The target is a DUF5334 family protein from Pseudomonas, possibly a single domain of it: MRGFFMGNRHPSESDAMRAALLFTLLLSGPALAWEGHDQQSKTNVDIDRGTMIKSGETIRFYDYAAGEYRNARIIAVSFRKGLMDIEVHDESSGQPRTLVMQR

The starting binder is an antibody Fv: VH: EVQLVQSGAEVKKPGESLKISCKGSGYTFTDYYIGWVRQMPGKGLEWMGDIHPGSSRTTYSEKFKVQVTISADKSISTAYLQWSSLKASDTAMYYCARLHNGGFDGDELYLDYWGQGTLVTVSS VL: DIVMTQTPLSLSVTPGQPASISCRSSQSLVDSGGNTYLHWYLQKPGQSPQLLIYKASNRFSGVPDRFSGSGSGTDFTLKISRVEAEDVGVYYCSQGYDRPYTFGQGTKVEIK

Co-folded model of the target and the binder:
């Protein structure tokens, strides 16, 4: 058998559920928050549940210290016991940050 | 299209140093972890550690962290596994593999592409 | 470290018959969002391991539909509905929940 990786996969059920959540937000309110903090400053951040988390993707997060949403490009994602580290380039500040998210 | 090509087989003596390589192509090398997996003769698979070339973040299994060094040179899309002093018990097949790390809420973590392996034989 | 235990360690199967491999983890592989970090790999004779099933039940691209995965929590199963000659090799379950990532002992599948 040649390799198993040969072709495209249509969007997962998670993709379909994300589309449904966006429609629901238009009718019922904002998506559920995924809570975390900046590793260095310890200030709180939120990411919307259902966000695509992958190196090279741009995501948005709410920065409680700045009081605003920010866009960030994901550099790397890693896991620790009970936690997820998302290393990003914060496009507002131009600074690298690590967002430590609850699993 | 994604390929991981490893350096060739090595025959070494105890006490010698060794650095084996894994060159990635067909994707953005700095976006994905490269992990190293050992397979001793007739045995199963053991994750040794990994590196993210874009951030240089490196993680080791405790079993291997004083025995090997994992590094990368992103300018040539190459990851390395290195011993300063080989032992006969280091005789094994060594694979590199790309860690898929993504998905909605970061839920996809698996080794999706594997190198062809590098056989290391250490004997007196 | 999360210990992965496979049973059986060896299987001899008549072509066209089903096969089933069990994998048990020493702790749950499911996060608070319901995501499962259990994966299956196949290492054919003389080849590198190849991803077969990810997240317990998702077939990787190019994997035939005779392969299926199921289970949750700590108990997982890989099934092959009709074993073919090309399915010979060693099957490994693996957890991607926490570093160090760990593998089961492997299940060798042969044709008899």

The site comprises target W34, the stretches D48–G56 and I75–G82, and M84, E87 and R103, combining largely hydrophobic strands with loops rich in basic residues. Binder residues are marked HC (heavy chain) or LC (light chain) and numbered sequentially along each chain; unmarked residues belong to the target. All structures and binding effects described here are computed, and none is measured. Each mutant is built from and compared with the template, the best design so far.

HC Y33→F/HC S55→K is predicted to bind worse than the starting Fv. The mutations remove a hydroxyl from CDR-H1 and add a positive charge to CDR-H2. Neither design is placed reliably on the target, so contacts cannot explain the difference.

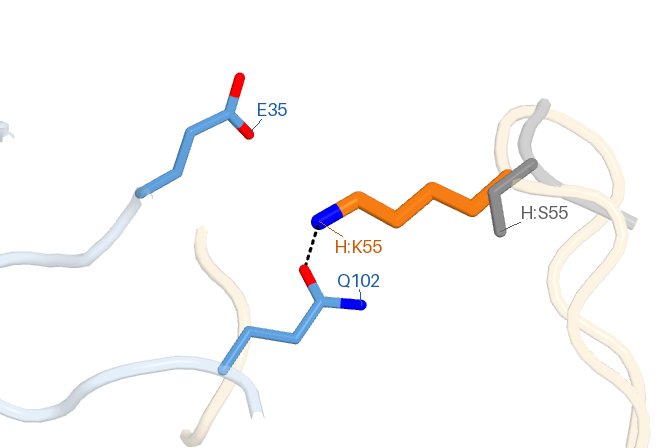
HC S55→K near target E35 and Q102, with the old binder laid onto the new pose (old side chain gray, new orange, target residues blue). Here and below, any dashes link polar atoms that lie close in one sampled model; the description keeps to bonds found in a majority of the models.

With HC N101→Q/LC R99→Q, computed binding goes up sharply, and this mutant becomes the template. A defined pose emerges in which HC Q101 hydrogen-bonds to the I53 backbone and rests against V77, while LC Q99 grazes F79. The longer amide may reach the backbone more easily, and losing arginine may ease repulsion near R80 and K81, but the contributions are not separated.

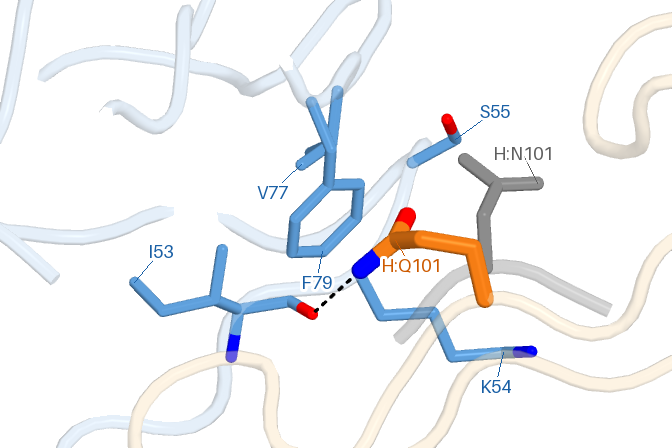
HC N101→Q with target I53, S55 and V77.

HC G103→E/LC Y101→T is expected to hurt badly. In the template, HC G103 forms a main-chain hydrogen bond with I53, and LC Y101 lightly contacts F79; the mutant has no dependable pose. Glutamate may crowd the backbone pairing, although the lost aromatic ring could also matter.

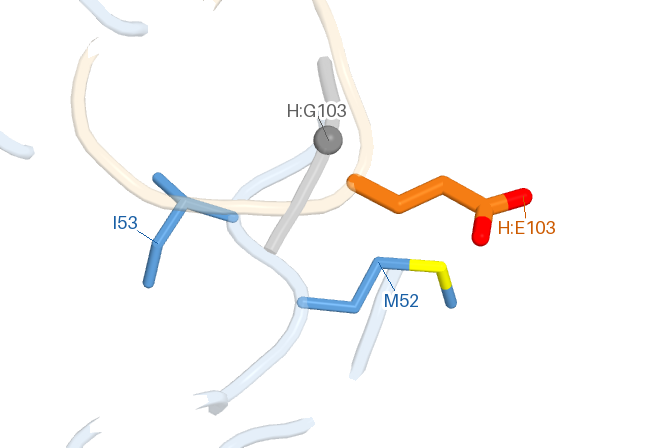
HC G103→E beside target M52 and I53.

HC H52→L is predicted to be very harmful. Leucine keeps histidine's contact with A76 but cannot replace its hydrogen bonds to target S55 and the I75 backbone. HC Q101 also loses its bond to I53. A new contact between HC R57 and E87 apparently does not compensate.

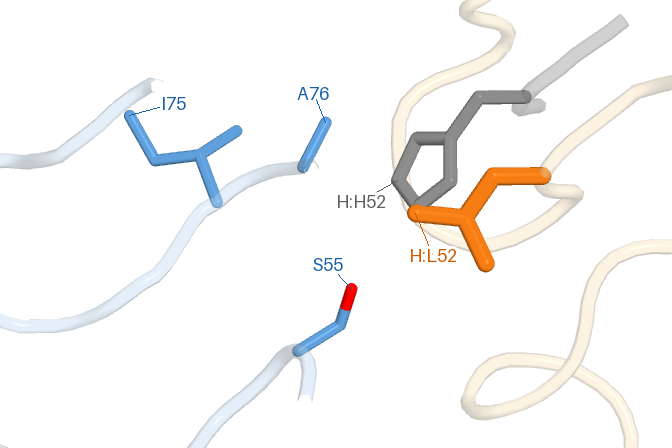
HC H52→L with target S55, I75 and A76.

Computed binding goes down steeply with HC F104→W. The phenylalanine lies against G50 and M52, whereas the mutant cannot be placed with confidence. The larger indole may not fit against this loop.

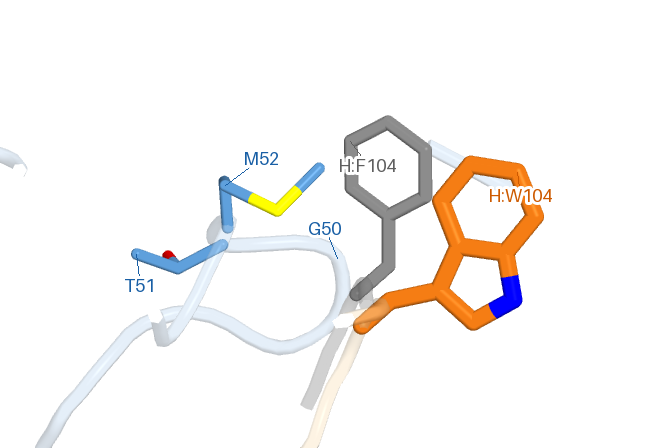
HC F104→W, laid onto the earlier design's pose, with target G50, T51 and M52.

The mutant LC S32→M/LC Y37→F is predicted to bind worse. LC M32 keeps the main-chain bond with R103 but trades serine's side-chain hydrogen bond for packing, and LC F37 sits more firmly against F79. HC Q101 switches its backbone partner from I53 to V77. These lost bonds may outweigh the added contacts.

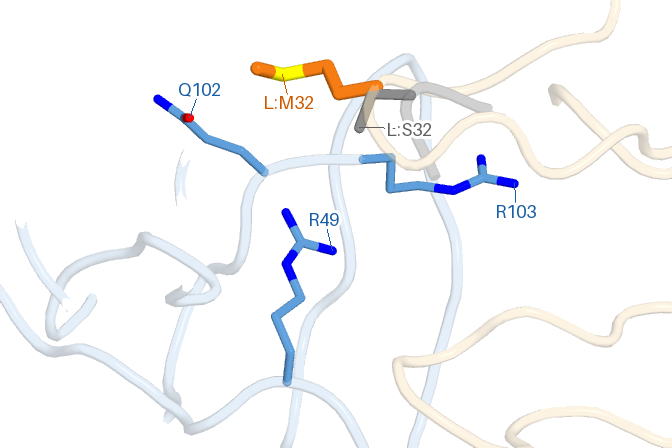
LC S32→M near target R49, Q102 and R103.

HC H52→F is expected to help greatly and is carried forward. The ring gives up histidine's hydrogen bonds and A76 contact to lie against target S55 and G56. HC Y33 now bonds to and presses against that serine, and the HC D31 backbone replaces HC Y32 as a partner of K54. Given the leucine result, the benefit probably reflects a flat aromatic shape more than hydrophobicity alone.

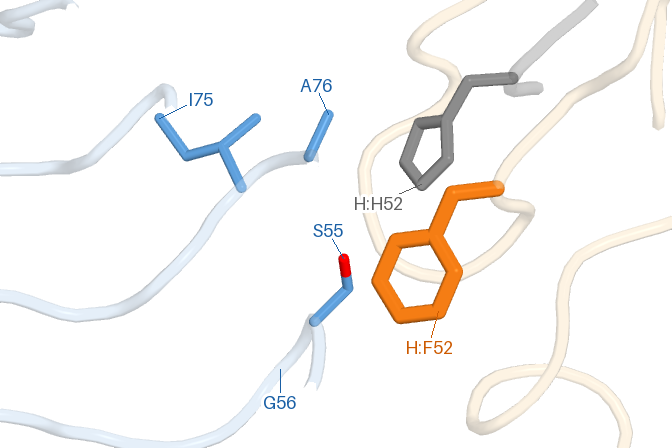
HC H52→F with target S55, G56, I75 and A76.

HC F104→I/LC D98→P is predicted to bind far worse, and its pose is uncertain. In the template, LC D98 forms a salt bridge with R103 and hydrogen-bonds to the K81 and G82 backbones, none of which a proline side chain can do. The β-branched isoleucine may also fit poorly where HC F104 meets G50 and M52.

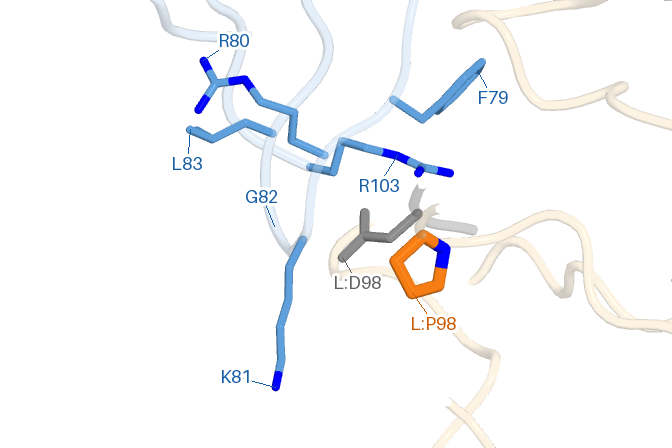
LC D98→P with target R80, K81, G82 and R103.

For HC L109→A/LC Q99→D, computed binding goes down substantially. HC A109 still reaches F79; LC D99 keeps the main-chain bond to F79 but loses glutamine's packing. Despite new hydrogen bonds elsewhere, those from HC D31 to K54 and HC Q101 to I53 disappear. Shorter side chains around F79 may shift the whole interface.

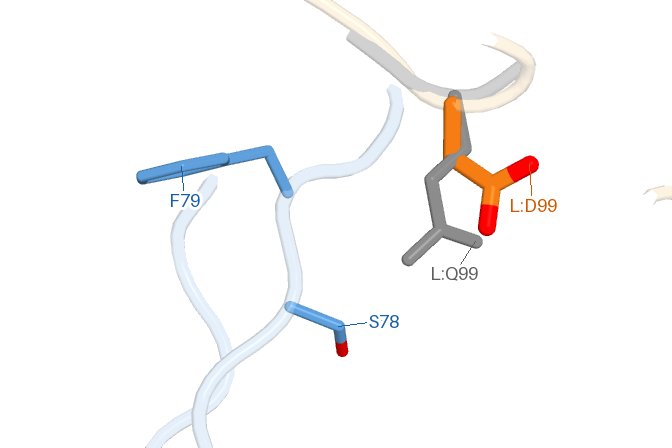
LC Q99→D beside target S78 and F79.

HC Q101→L/LC Q99→R is predicted to be very harmful and leaves no reliable pose. Leucine lacks the amide through which HC Q101 now bonds to target I53 and S55. Arginine restores the starting charge where LC Q99 meets F79. Either change could be responsible.

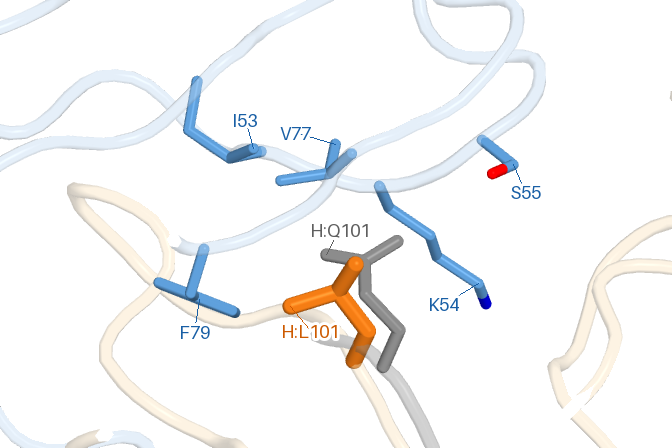
HC Q101→L with target I53, S55 and V77.

HC F104→L/LC Y101→F is predicted to bind better and becomes the template. HC L104 preserves the contacts with G50 and M52, so a ring seems unnecessary there. LC F101 settles against F79, which tyrosine only brushed; LC Q99 gains contact with S78, while LC Y37 leaves F79. Closer packing on this strand may explain the gain, though neither mutation is tested alone.

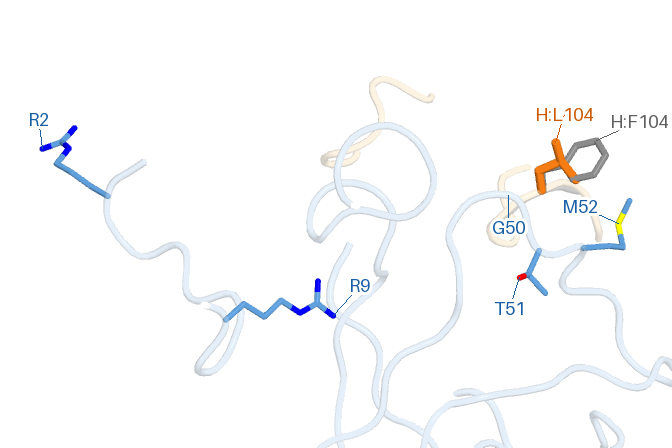
HC F104→L with target G50, T51 and M52.

LC Y97→L is predicted to be harmless but offers no clear gain, so the template keeps tyrosine. Leucine still contacts R103 and bonds to it through its own backbone. The G82 contact and some neighboring interactions are lost, apparently at little cost.

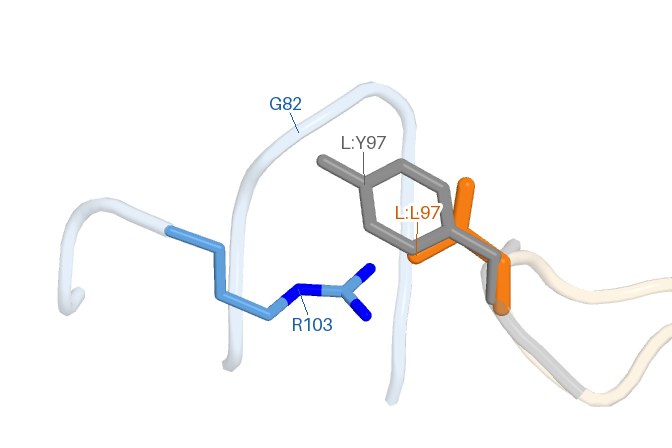
LC Y97→L beside target G82 and R103.

HC F52→M/LC Y97→F is expected to hurt. Methionine only skims target S55 and I75, where the ring covered S55 and G56, and HC Y33 loses its packing against that serine. LC F97 keeps the same R103 contacts as the tolerated leucine, which makes the heavy-chain mutation the likelier cause.

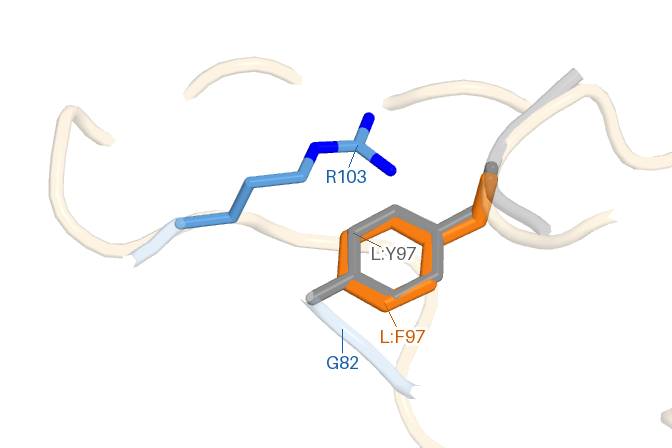
LC Y97→F beside target G82 and R103.

Computed binding goes down sharply for HC Q101→L/LC Y97→L. HC L101 retains the V77 contact but loses the hydrogen bonds to target I53 and S55, and LC L97 keeps only its backbone bond to R103. Because LC Y97→L alone is neutral in this template, the missing amide is the probable cause.

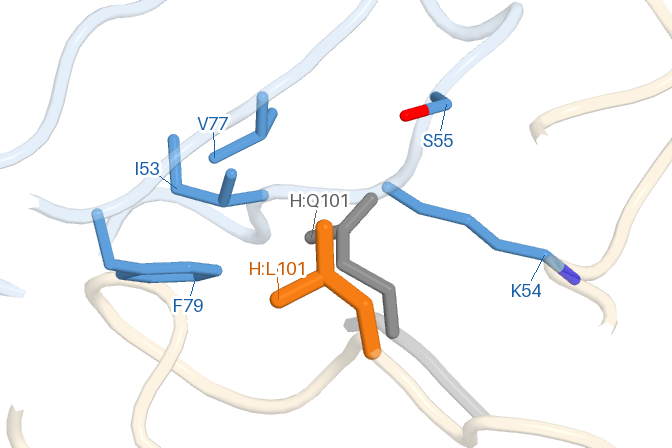
HC Q101→L among target I53, K54, S55 and V77.

HC Q101→R/LC Q99→Y is predicted to bind much worse, with no trustworthy placement. In the template, HC Q101 bonds to target I53 and S55, and LC Q99 lies along S78 and F79, bonding to the latter's backbone. The bulkier replacements probably cannot reproduce this geometry.

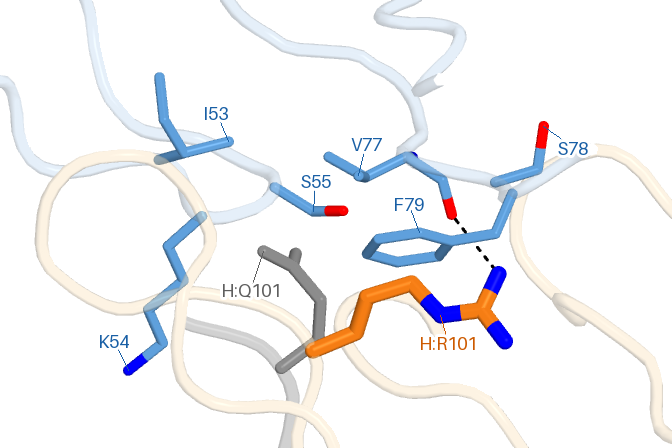
HC Q101→R with target I53, S55, V77 and F79.

HC Q101→P is expected to hurt severely, and the pose again becomes uncertain. Proline removes the side chain that bonds to target I53 and S55 and contacts V77. Its ring may also distort CDR-H3.

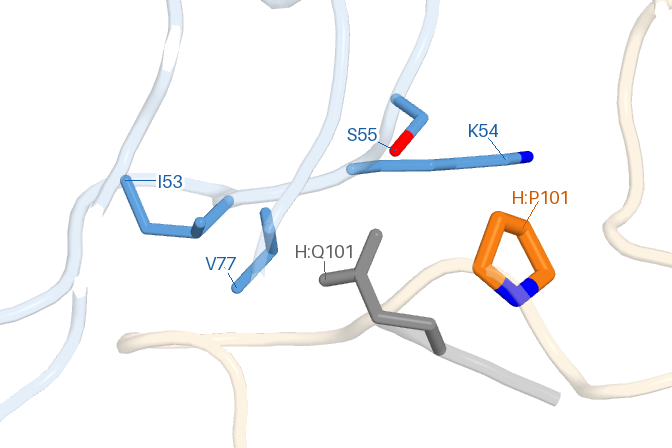
HC Q101→P with target I53, K54, S55 and V77.

The best design carries HC H52→F/HC N101→Q/HC F104→L/LC R99→Q/LC Y101→F. It has a confidently modelled interface and is predicted to bind far better than the starting Fv. Its sequence is: VH: EVQLVQSGAEVKKPGESLKISCKGSGYTFTDYYIGWVRQMPGKGLEWMGDIFPGSSRTTYSEKFKVQVTISADKSISTAYLQWSSLKASDTAMYYCARLHQGGLDGDELYLDYWGQGTLVTVSS VL: DIVMTQTPLSLSVTPGQPASISCRSSQSLVDSGGNTYLHWYLQKPGQSPQLLIYKASNRFSGVPDRFSGSGSGTDFTLKISRVEAEDVGVYYCSQGYDQPFTFGQGTKVEIK

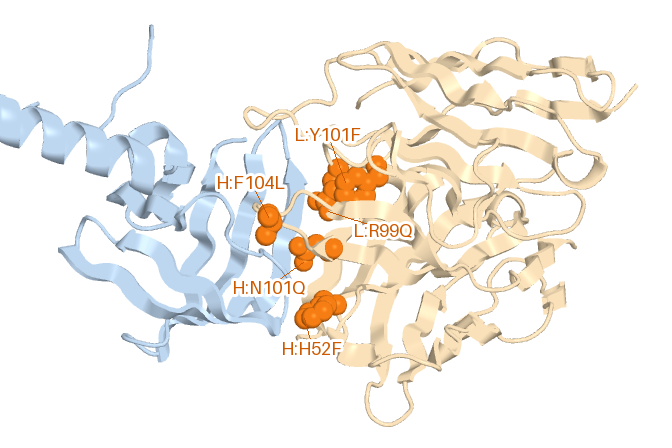
The final complex, with the target pale blue, the binder pale orange and side chains that differ from the start as orange spheres.

Against this target, the predictions favor a binder that hydrogen-bonds to exposed backbone and adds closely fitted hydrophobic contacts. The best-supported choices are glutamine at HC 101, bonding to I53 and S55, and phenylalanine at HC 52, covering S55 and G56. Paired mutations also support glycine at HC 103 beside I53, leucine at HC 104 against G50 and M52, and HC L109, LC Q99 and LC F101 around F79. Modelled salt bridges join LC D98 to R103, HC D105 to R49 and HC R57 to E87, although none is tested in isolation. LC 97 accepts either tyrosine or leucine.

The predictions disfavor replacing HC Q101, placing tryptophan at HC 104, and using leucine or probably methionine at HC 52. Less directly, they argue against glutamate at HC 103, proline at LC 98, and charged or bulky residues at LC 99.